# A nanobody interface on a pyrin domain-containing protein

## The starting complex

The starting design is a 124-residue nanobody (VHH) that sits against a largely helical site on a pyrin domain-containing protein from Cyprinodon variegatus. All structures and binding effects described here are computed, and none is measured.

Target sequence: MYSEENLSDFMDELTDDEFRRFKWHLKKETWNNIPPIKQAQLDKCDRLDTVDLMVQKYQLSGAATVMGIILEKQSRNDLINQTVSNLSPTRPI

Starting nanobody: QVQLVESGGGLVQAGDSLRLACAASGIIRGIAIMGWFRQAPGKEREYIARITTRTGRTYYADSVKGRYTISRDNAKNTAYLQMNSLKPEDTANYYCAADVRLRLGGRGEIFDYWGQGTQVTVSS

Computed backbone of the complex, before any changes:
């Protein structure tokens, strides 16, 4: 279900603070032996620029995977994530 | 912990419209996407629509595009699915689902919470 438009929709859902933190994670992410996007490339990127750059670097499927990895890291920093895991055996389906 | 409750299903005739509602309750702060799926007897569950909760960006499967509209009332934490020009092939159990904090998997969004479903039957 991944198109560049879908990735843009998800990036748009981030608040400005969440987007800043997303870029902070992105410059540190090594995926599939591909080095991270450099900070100099990210410094002036808005949300759409960032999606374009990720697709250029990782291809569409790789960009979606990397986005998911980073969004998961952001989720795990919440207090709720520390006490109630999505990995609970009682989770439906 | 999130609970999702669907309502608005029923029996209608081909060409009719129907509006489904999905009310979310519990610890809802982390819900990033609300979506609708449907499952006809003997078929696999189909992802048909979603809306992002903060910005309202929508997606529709080709099978329903142009006929279905998803919307959300943020004050009520409720997503709606307006279904127009219904066909007998739209007959299915319709499920609401929620994706917490934009979780993504290899095949798309990951929906952590599911409603029990509401039946829509479209007679010819």
């Amino acid at each position: 279900m991944y198109s560049e438009e879908n990735l843009s929709d998800f990036m748009d859902e981030l608040t400005d603070d969440e987007f800043r933190r997303f870029k902070w994670h992105l410059k540190k992410e090594t995926w599939n032996n591909i080095p991270p996007i450099k900070q100099a490339q990210l410094d002036k990127c808005d949300r759409l620029d960032t999606v374009d750059l990720m697709v250029q670097k990782y291809q569409l499927s790789g960009a979606a995977t990397v986005m998911g990895i980073i969004l998961e890291k952001q989720s795990r920093n919440d207090l709720i994530n520390q006490t109630v895991s999505n990995l609970s055996p009682t989770r439906p389906i | 912990q999130v609970q999702l409750v669907e309502s608005g299903g029923g029996l209608v005739q081909a060409g009719d419209s129907l509006r489904l509602a999905c009310a979310a309750s519990g610890i809802i702060r982390g819900i990033a996407i609300m979506g609708w799926f449907r499952q006809a007897p003997g078929k696999e569950r189909e992802y048909i629509a979603r809306i992002t909760t903060r910005t309202g960006r929508t997606y529709y499967a080709d099978s329903v595009k142009g006929r279905y509209t998803i919307s959300r009332d943020n004050a009520k934490n409720t997503a709606y699915l307006q279904m127009n020009s219904l066909k007998p092939e739209d007959t299915a159990n319709y499920y609401c689902a929620a994706d917490v904090r934009l979780r993504l998997g290899g095949r798309g969004e990951i929906f952590d919470y599911w409603g029990q479903g509401t039946q829509v039957t479209v007679s010819s």

Numbering is sequential along each chain and follows no antibody scheme. Mutations always refer to the binder.

CDR2 faces an acidic stretch of the target. Binder T52, T53, R54 and T55 hydrogen-bond to target E13, while binder R50 pairs with target D9 and binder R57 with target D9 and D12. CDR3 covers a more hydrophobic surface, where binder L104 rests on target F10, M67, G68 and L71. Nearby, binder R101 and R103 form salt bridges with target D78 and E72, respectively.

Each design is made from the template, meaning the best design so far, and is compared with it.

## CDR3 and the neighboring loops

Applied to the starting template, I27S+L104R is predicted to strongly disfavor binding. Binder I27, in CDR1, has no stable contact to lose, whereas L104 lies on the hydrophobic patch around target F10 and L71. A charged arginine plausibly suits that patch poorly, but the mutant cannot be placed reliably, and the two mutations are not separated.

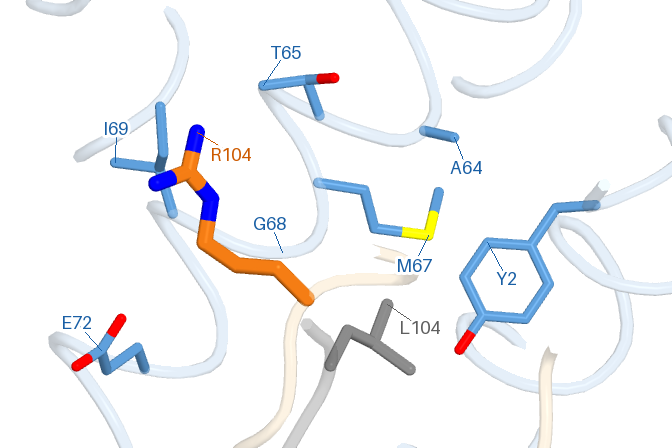
L104R near target Y2, M67, G68 and E72, with the old side chain in gray, the new one in orange and target residues in blue. Only one of the repeated predictions is pictured each time, with dashes for its possible hydrogen bonds; the discussion ignores those that don't recur across predictions.

Relative to the template, R101H+L104I seems in the model to favor complex formation. Binder H101 only grazes target S75, giving up the arginine's packing and its salt bridge to target D78. The bridge from binder R103 to target E72 also disappears. Binder I104 keeps target F10 and L71 and exchanges M67 and G68 for Y2. These salt bridges thus appear dispensable, although neither mutation can be credited alone. This design becomes the template.

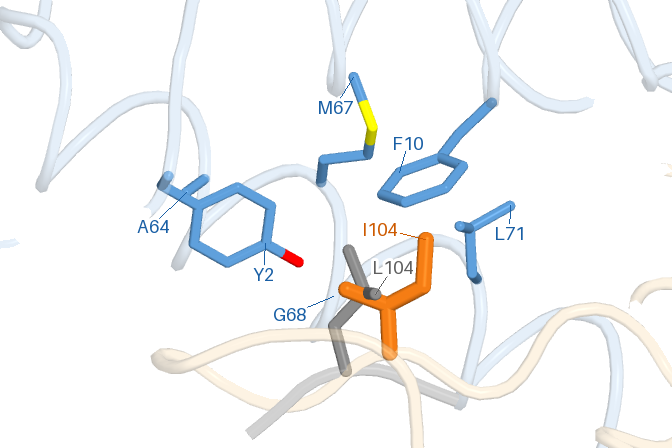
L104I among target Y2, F10, M67 and L71.

With T58A+H101R, predicted binding comes out far weaker than for the template, and no dependable pose emerges. Binder T58 and H101 make only glancing contacts in the template, with target D9 and S75, respectively. Since the starting design accommodates R101, the contacts do not explain so large a loss.

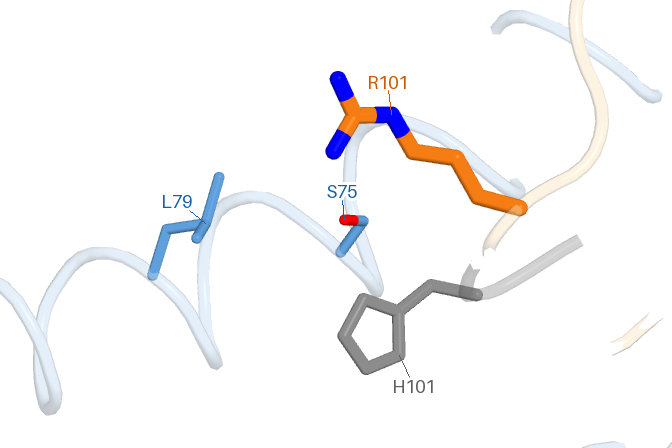
H101R beside target S75 and L79.

The predicted effect of R54Y+E109W is highly unfavorable for binding. In the template, binder R54 hydrogen-bonds to the backbone of target D12, E13 and L14, despite the like charge of target R47 nearby, and binder E109 lies against target F10. Tyrosine probably cannot reproduce the arginine's multiple bonds, and tryptophan may crowd the site. The mutant's placement is too uncertain to check either idea.

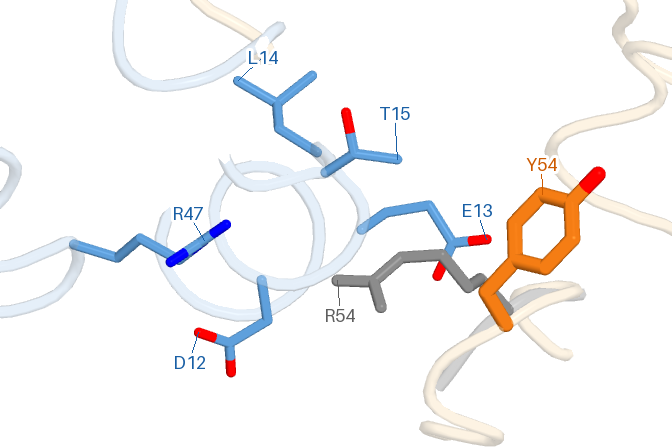
R54Y near target D12, E13, L14, T15 and R47.

## The CDR3 tip and the hydrophobic patch

Applied to the template, G105V+G106I is computed to favor binding. Binder G105 offers only a backbone hydrogen bond to target Y2, and G106 skims the surface. In the shifted pose, V105 covers target F10, M67, G68 and L71, while I106 settles on target G68, whose lack of a side chain leaves room for close approach. Binder I104 releases target L71 and takes over the backbone bond to Y2, and binder E109 leaves target F10. Greater burial of nonpolar surface is the likely source of the gain. Both mutations enter the template, joining H101 and I104.

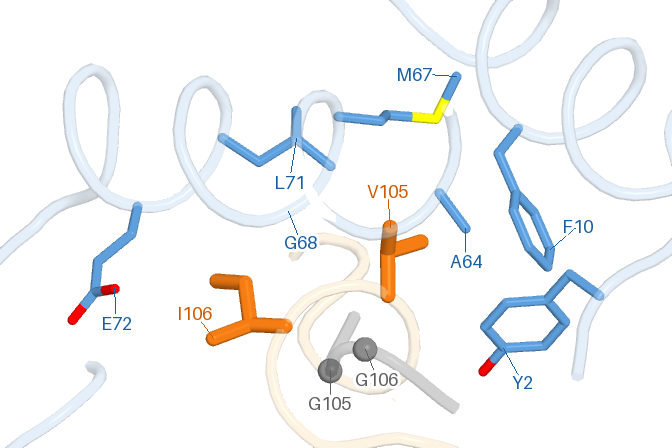
G105V+G106I with target Y2, F10, M67, G68 and L71.

Relative to this template, H101F+V105G is expected to strongly disfavor complex formation. Binder H101 has no persistent contact here, but glycine at 105 removes the side chain that spans target F10, M67, G68 and L71. That deletion is the more obvious suspect, although a role for phenylalanine remains possible and the mutant has no credible pose.

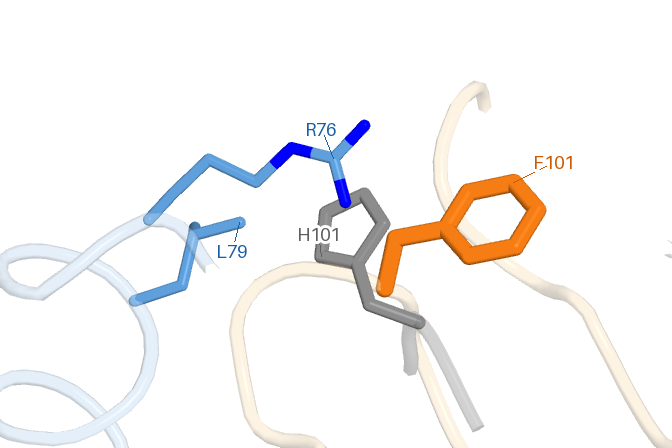
H101F near target R76 and L79.

## The CDR2 acidic site and the CDR3 turn

With T52Q+I104L, predicted binding comes out about equal to that of the template. Binder Q52 preserves threonine's hydrogen bond and packing at target E13 and also reaches target D9, bonding to its backbone. Binder L104 retains the backbone bond to target Y2 but no longer rests on F10. Elsewhere, binder T55 gains packing on target D12 and E13, binder R107 pairs with target E72, and binder T53 loses one hydrogen bond to target E13. Gains and losses apparently cancel, and the template is kept.

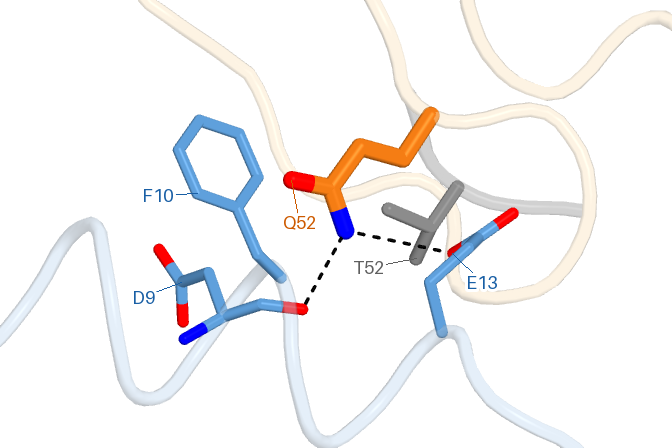
T52Q beside target D9, F10 and E13.

For R107V+G108L, the computed effect on binding is very unfavorable, with no trustworthy placement of the mutant. In the template, binder R107 has no regular partner and G108 only brushes target Y2, so lost contacts explain little. The turn may need glycine's backbone freedom at 108, though this pair does not isolate that position.

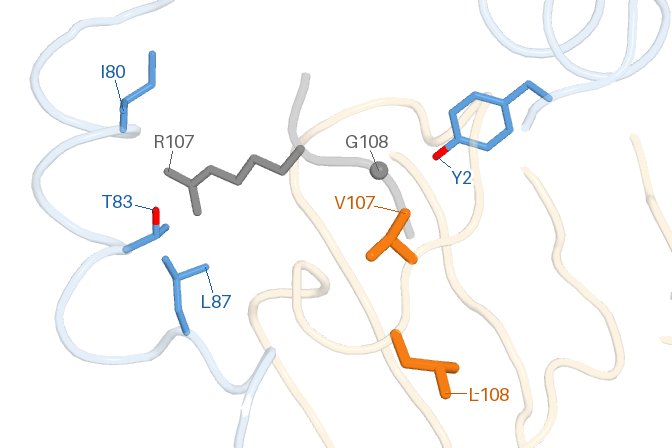
R107V+G108L with target Y2, I80, T83 and L87.

Applied to the template, T52N+I104L is predicted to disfavor binding sharply. The template's contacts from binder T52 to target E13 and from binder I104 to target Y2 and F10 give way to an unresolved pose. This design differs from T52Q+I104L only at position 52, so asparagine accounts for the gap between them. It may lack both glutamine's reach and threonine's compact hydroxyl geometry for bonding to target E13.

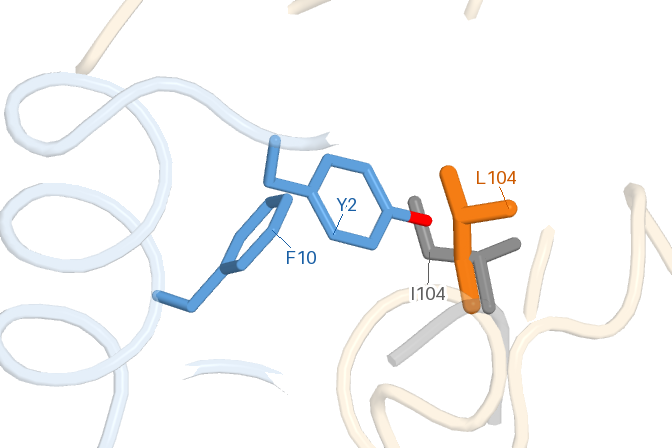
I104L near target Y2 and F10.

Relative to the template, I104L+I106G appears in the prediction to disfavor complex formation. The pose shifts, and binder L104 holds neither the bond to target Y2 nor the packing on F10. Binder G106 merely skirts target Y2 and T65, whereas isoleucine lies on target G68. This suggests that V105 benefits from its branched neighbors, without showing which matters more.

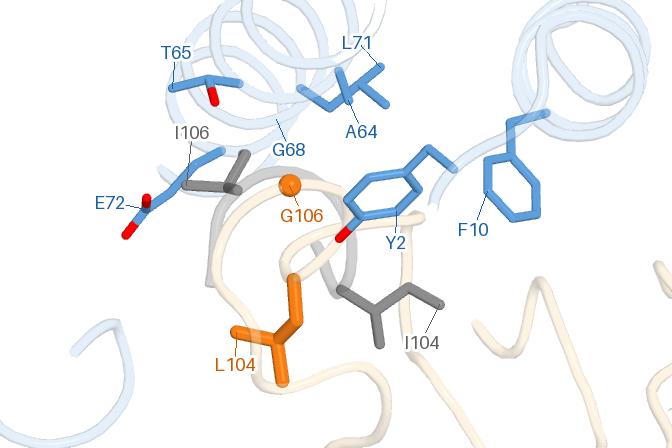
I104L+I106G with target Y2, F10, T65 and G68.

With V105G+R107Y, modelled binding comes out weaker than for the template. Binder G105 trades valine's hydrophobic contacts for the backbone bond to target Y2, which binder I104 surrenders, and the new Y107 hardly engages target Y2. As the pose moves, binder I104 spreads onto target M67 and L71, binder R103 pairs again with target E72, and binder I106 leaves target G68. The loop partly returns to its earlier arrangement, which apparently does not make up for the valine.

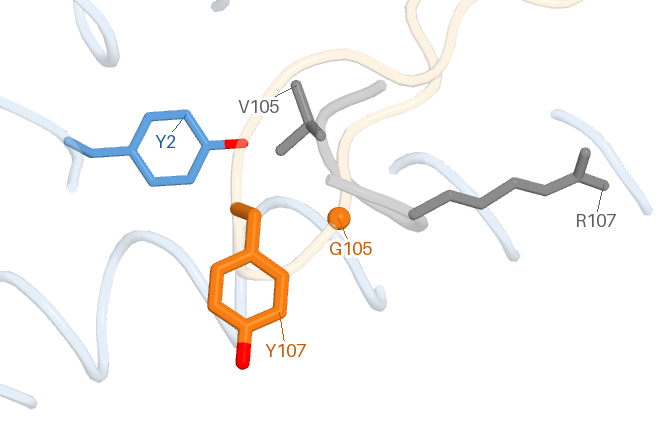
V105G+R107Y beside target Y2.

The expected effect of T52V+I106V is strongly unfavorable for binding, and the complex is left poorly defined. Valine resembles binder T52 in shape but lacks the hydroxyl that bonds to target E13. At 106, it shortens the side chain resting on target G68. A nonpolar group facing a carboxylate is the more plausible cost, although both mutations could contribute.

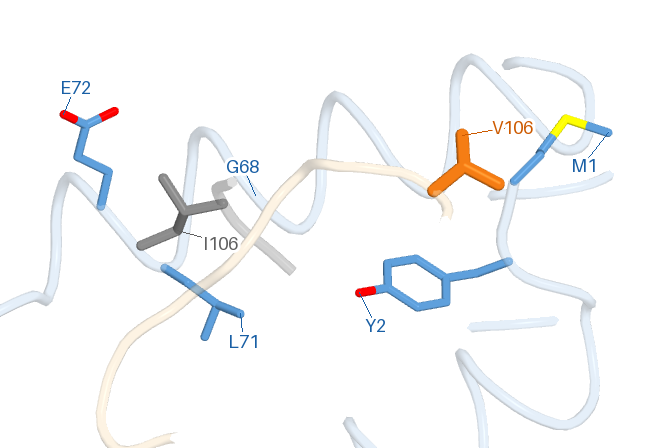
I106V near target Y2, G68, L71 and E72.

## The flanks of the CDR2 and CDR3 contacts

Applied to the template, Y59W+D112E disfavors binding in the prediction. Binder W59 lies against target N6, which tyrosine only grazes, and binder E112 comes just within reach of target N86, L87 and P89, where aspartate has no lasting contact. The pose shifts, adding a contact from binder I104 to target M67. However, binder T53 loses a hydrogen bond to target E13, binder I104 loses its bond to target Y2, and binder V105 leaves target F10. Peripheral contact seems to come at the expense of the center.

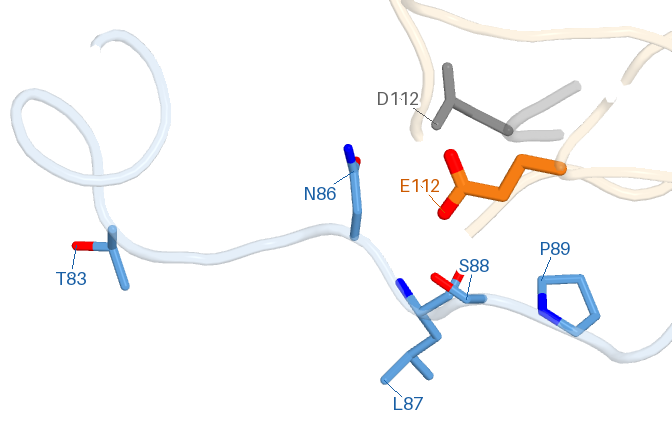
D112E near target N86, L87 and P89.

Relative to the template, I104R+D112T is computed to disfavor complex formation greatly. Binder R104 keeps neither of isoleucine's contacts with target Y2 and F10, and position 112 remains unengaged. In the altered pose, binder T52 and I106 meet target F10 and binder R103 meets target E72, but binder V105 loses target M67 and L71 and I106 loses target G68. As with L104R, charge beside the hydrophobic patch is a likely problem, though arginine at 104 is never tested alone.

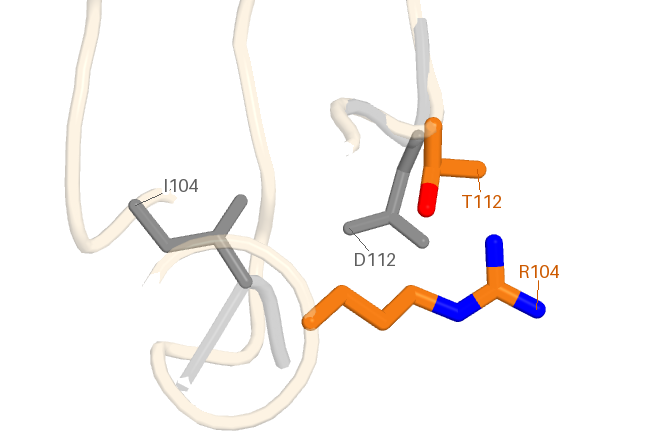
I104R+D112T, with no target residue close enough to be drawn.

With R103Q+D112L, predicted binding comes out much weaker than for the template. Binder R103 has only a marginal contact with target L79, and Q103 has similarly faint ones with target G68, L71 and E72. Position 112 again has no stable partner. The pose nevertheless moves, breaking the bond from binder I104 to target Y2 and separating binder V105 from target L71. An indirect effect on CDR3 shape is possible, since the mutated residues' own contacts explain little.

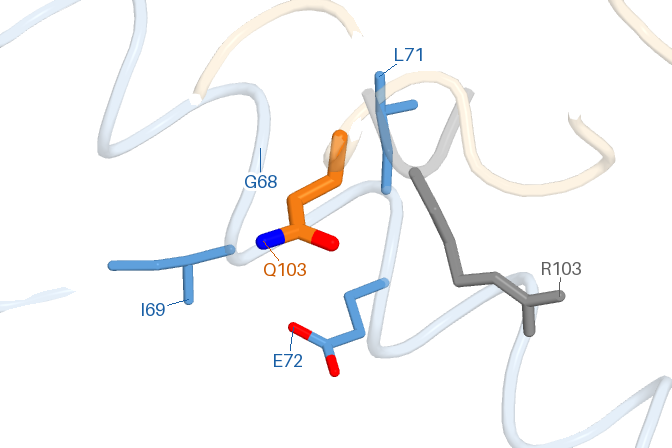
R103Q beside target G68, L71 and E72.

For L102K+I104V, the modelled effect on binding is severely unfavorable, and no convincing pose is found. In the template, binder L102 packs against target E13 and L71, and binder I104 against target F10. Lysine might pair with target E13 but would also bring charge next to L71, while valine has less reach toward F10. Either could weaken the hydrophobic contact.

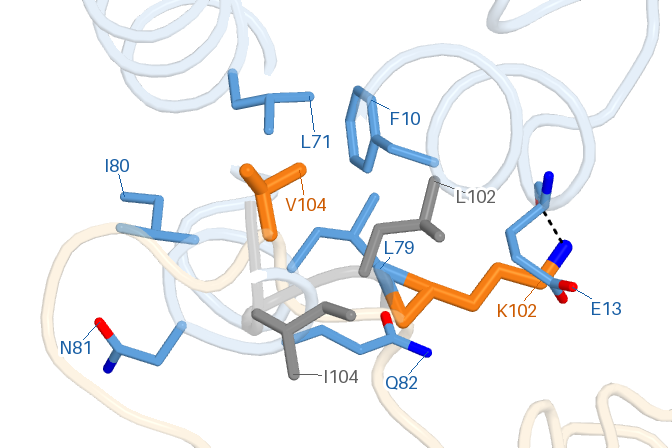
L102K+I104V with target F10, E13, L71 and L79.

## The best design

The best design overall carries R101H+L104I+G105V+G106I. It is predicted to bind far better than the starting nanobody, with moderate confidence in the modelled interface.

Final sequence: QVQLVESGGGLVQAGDSLRLACAASGIIRGIAIMGWFRQAPGKEREYIARITTRTGRTYYADSVKGRYTISRDNAKNTAYLQMNSLKPEDTANYYCAADVHLRIVIRGEIFDYWGQGTQVTVSS

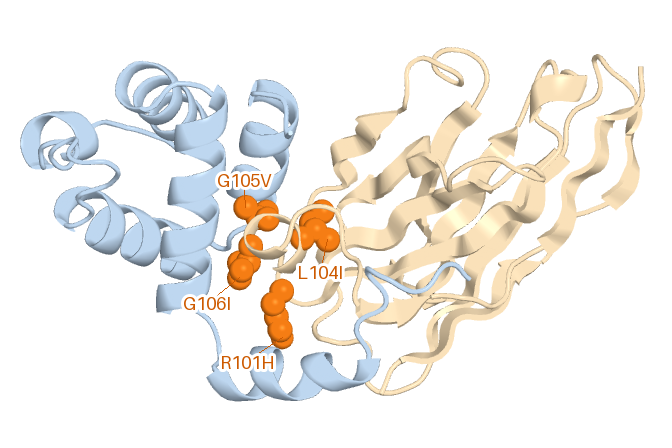
The whole final complex, with the target in pale blue, the binder in pale orange and side chains that differ from the start as orange spheres.

## What the target wants from a binder

The predictions favor a polar contact on the target's acidic stretch next to a nonpolar one around target F10. On the polar side, binder positions 52 to 55 surround target E13 with hydrogen bonds, R54 also engages the adjacent target backbone, and binder R57 pairs with target D12. Position 52 appears to need a donor of suitable geometry: threonine serves, as does glutamine alongside L104, whereas designs with asparagine or valine fare poorly.

On the nonpolar side, the predictions favor aliphatic side chains at binder L102, I104, V105 and I106. Together they cover target F10, M67, G68 and L71, with V105 central and the backbone of I104 bonded to target Y2. Binder I33 and R50 add packing on target F10.

Because mutations come in pairs, most individual assignments remain inferences. With that limit, the predictions argue against positive charge at binder 102 or 104, glycine at 105 or 106, and replacement of R54. They also counsel caution at binder G108 and D112, where every design that changes either is predicted to bind more weakly despite little direct contact. Salt bridges to target E72 and D78 appear optional, and peripheral contacts seem not to be worth disturbing the hold on target E13 and F10.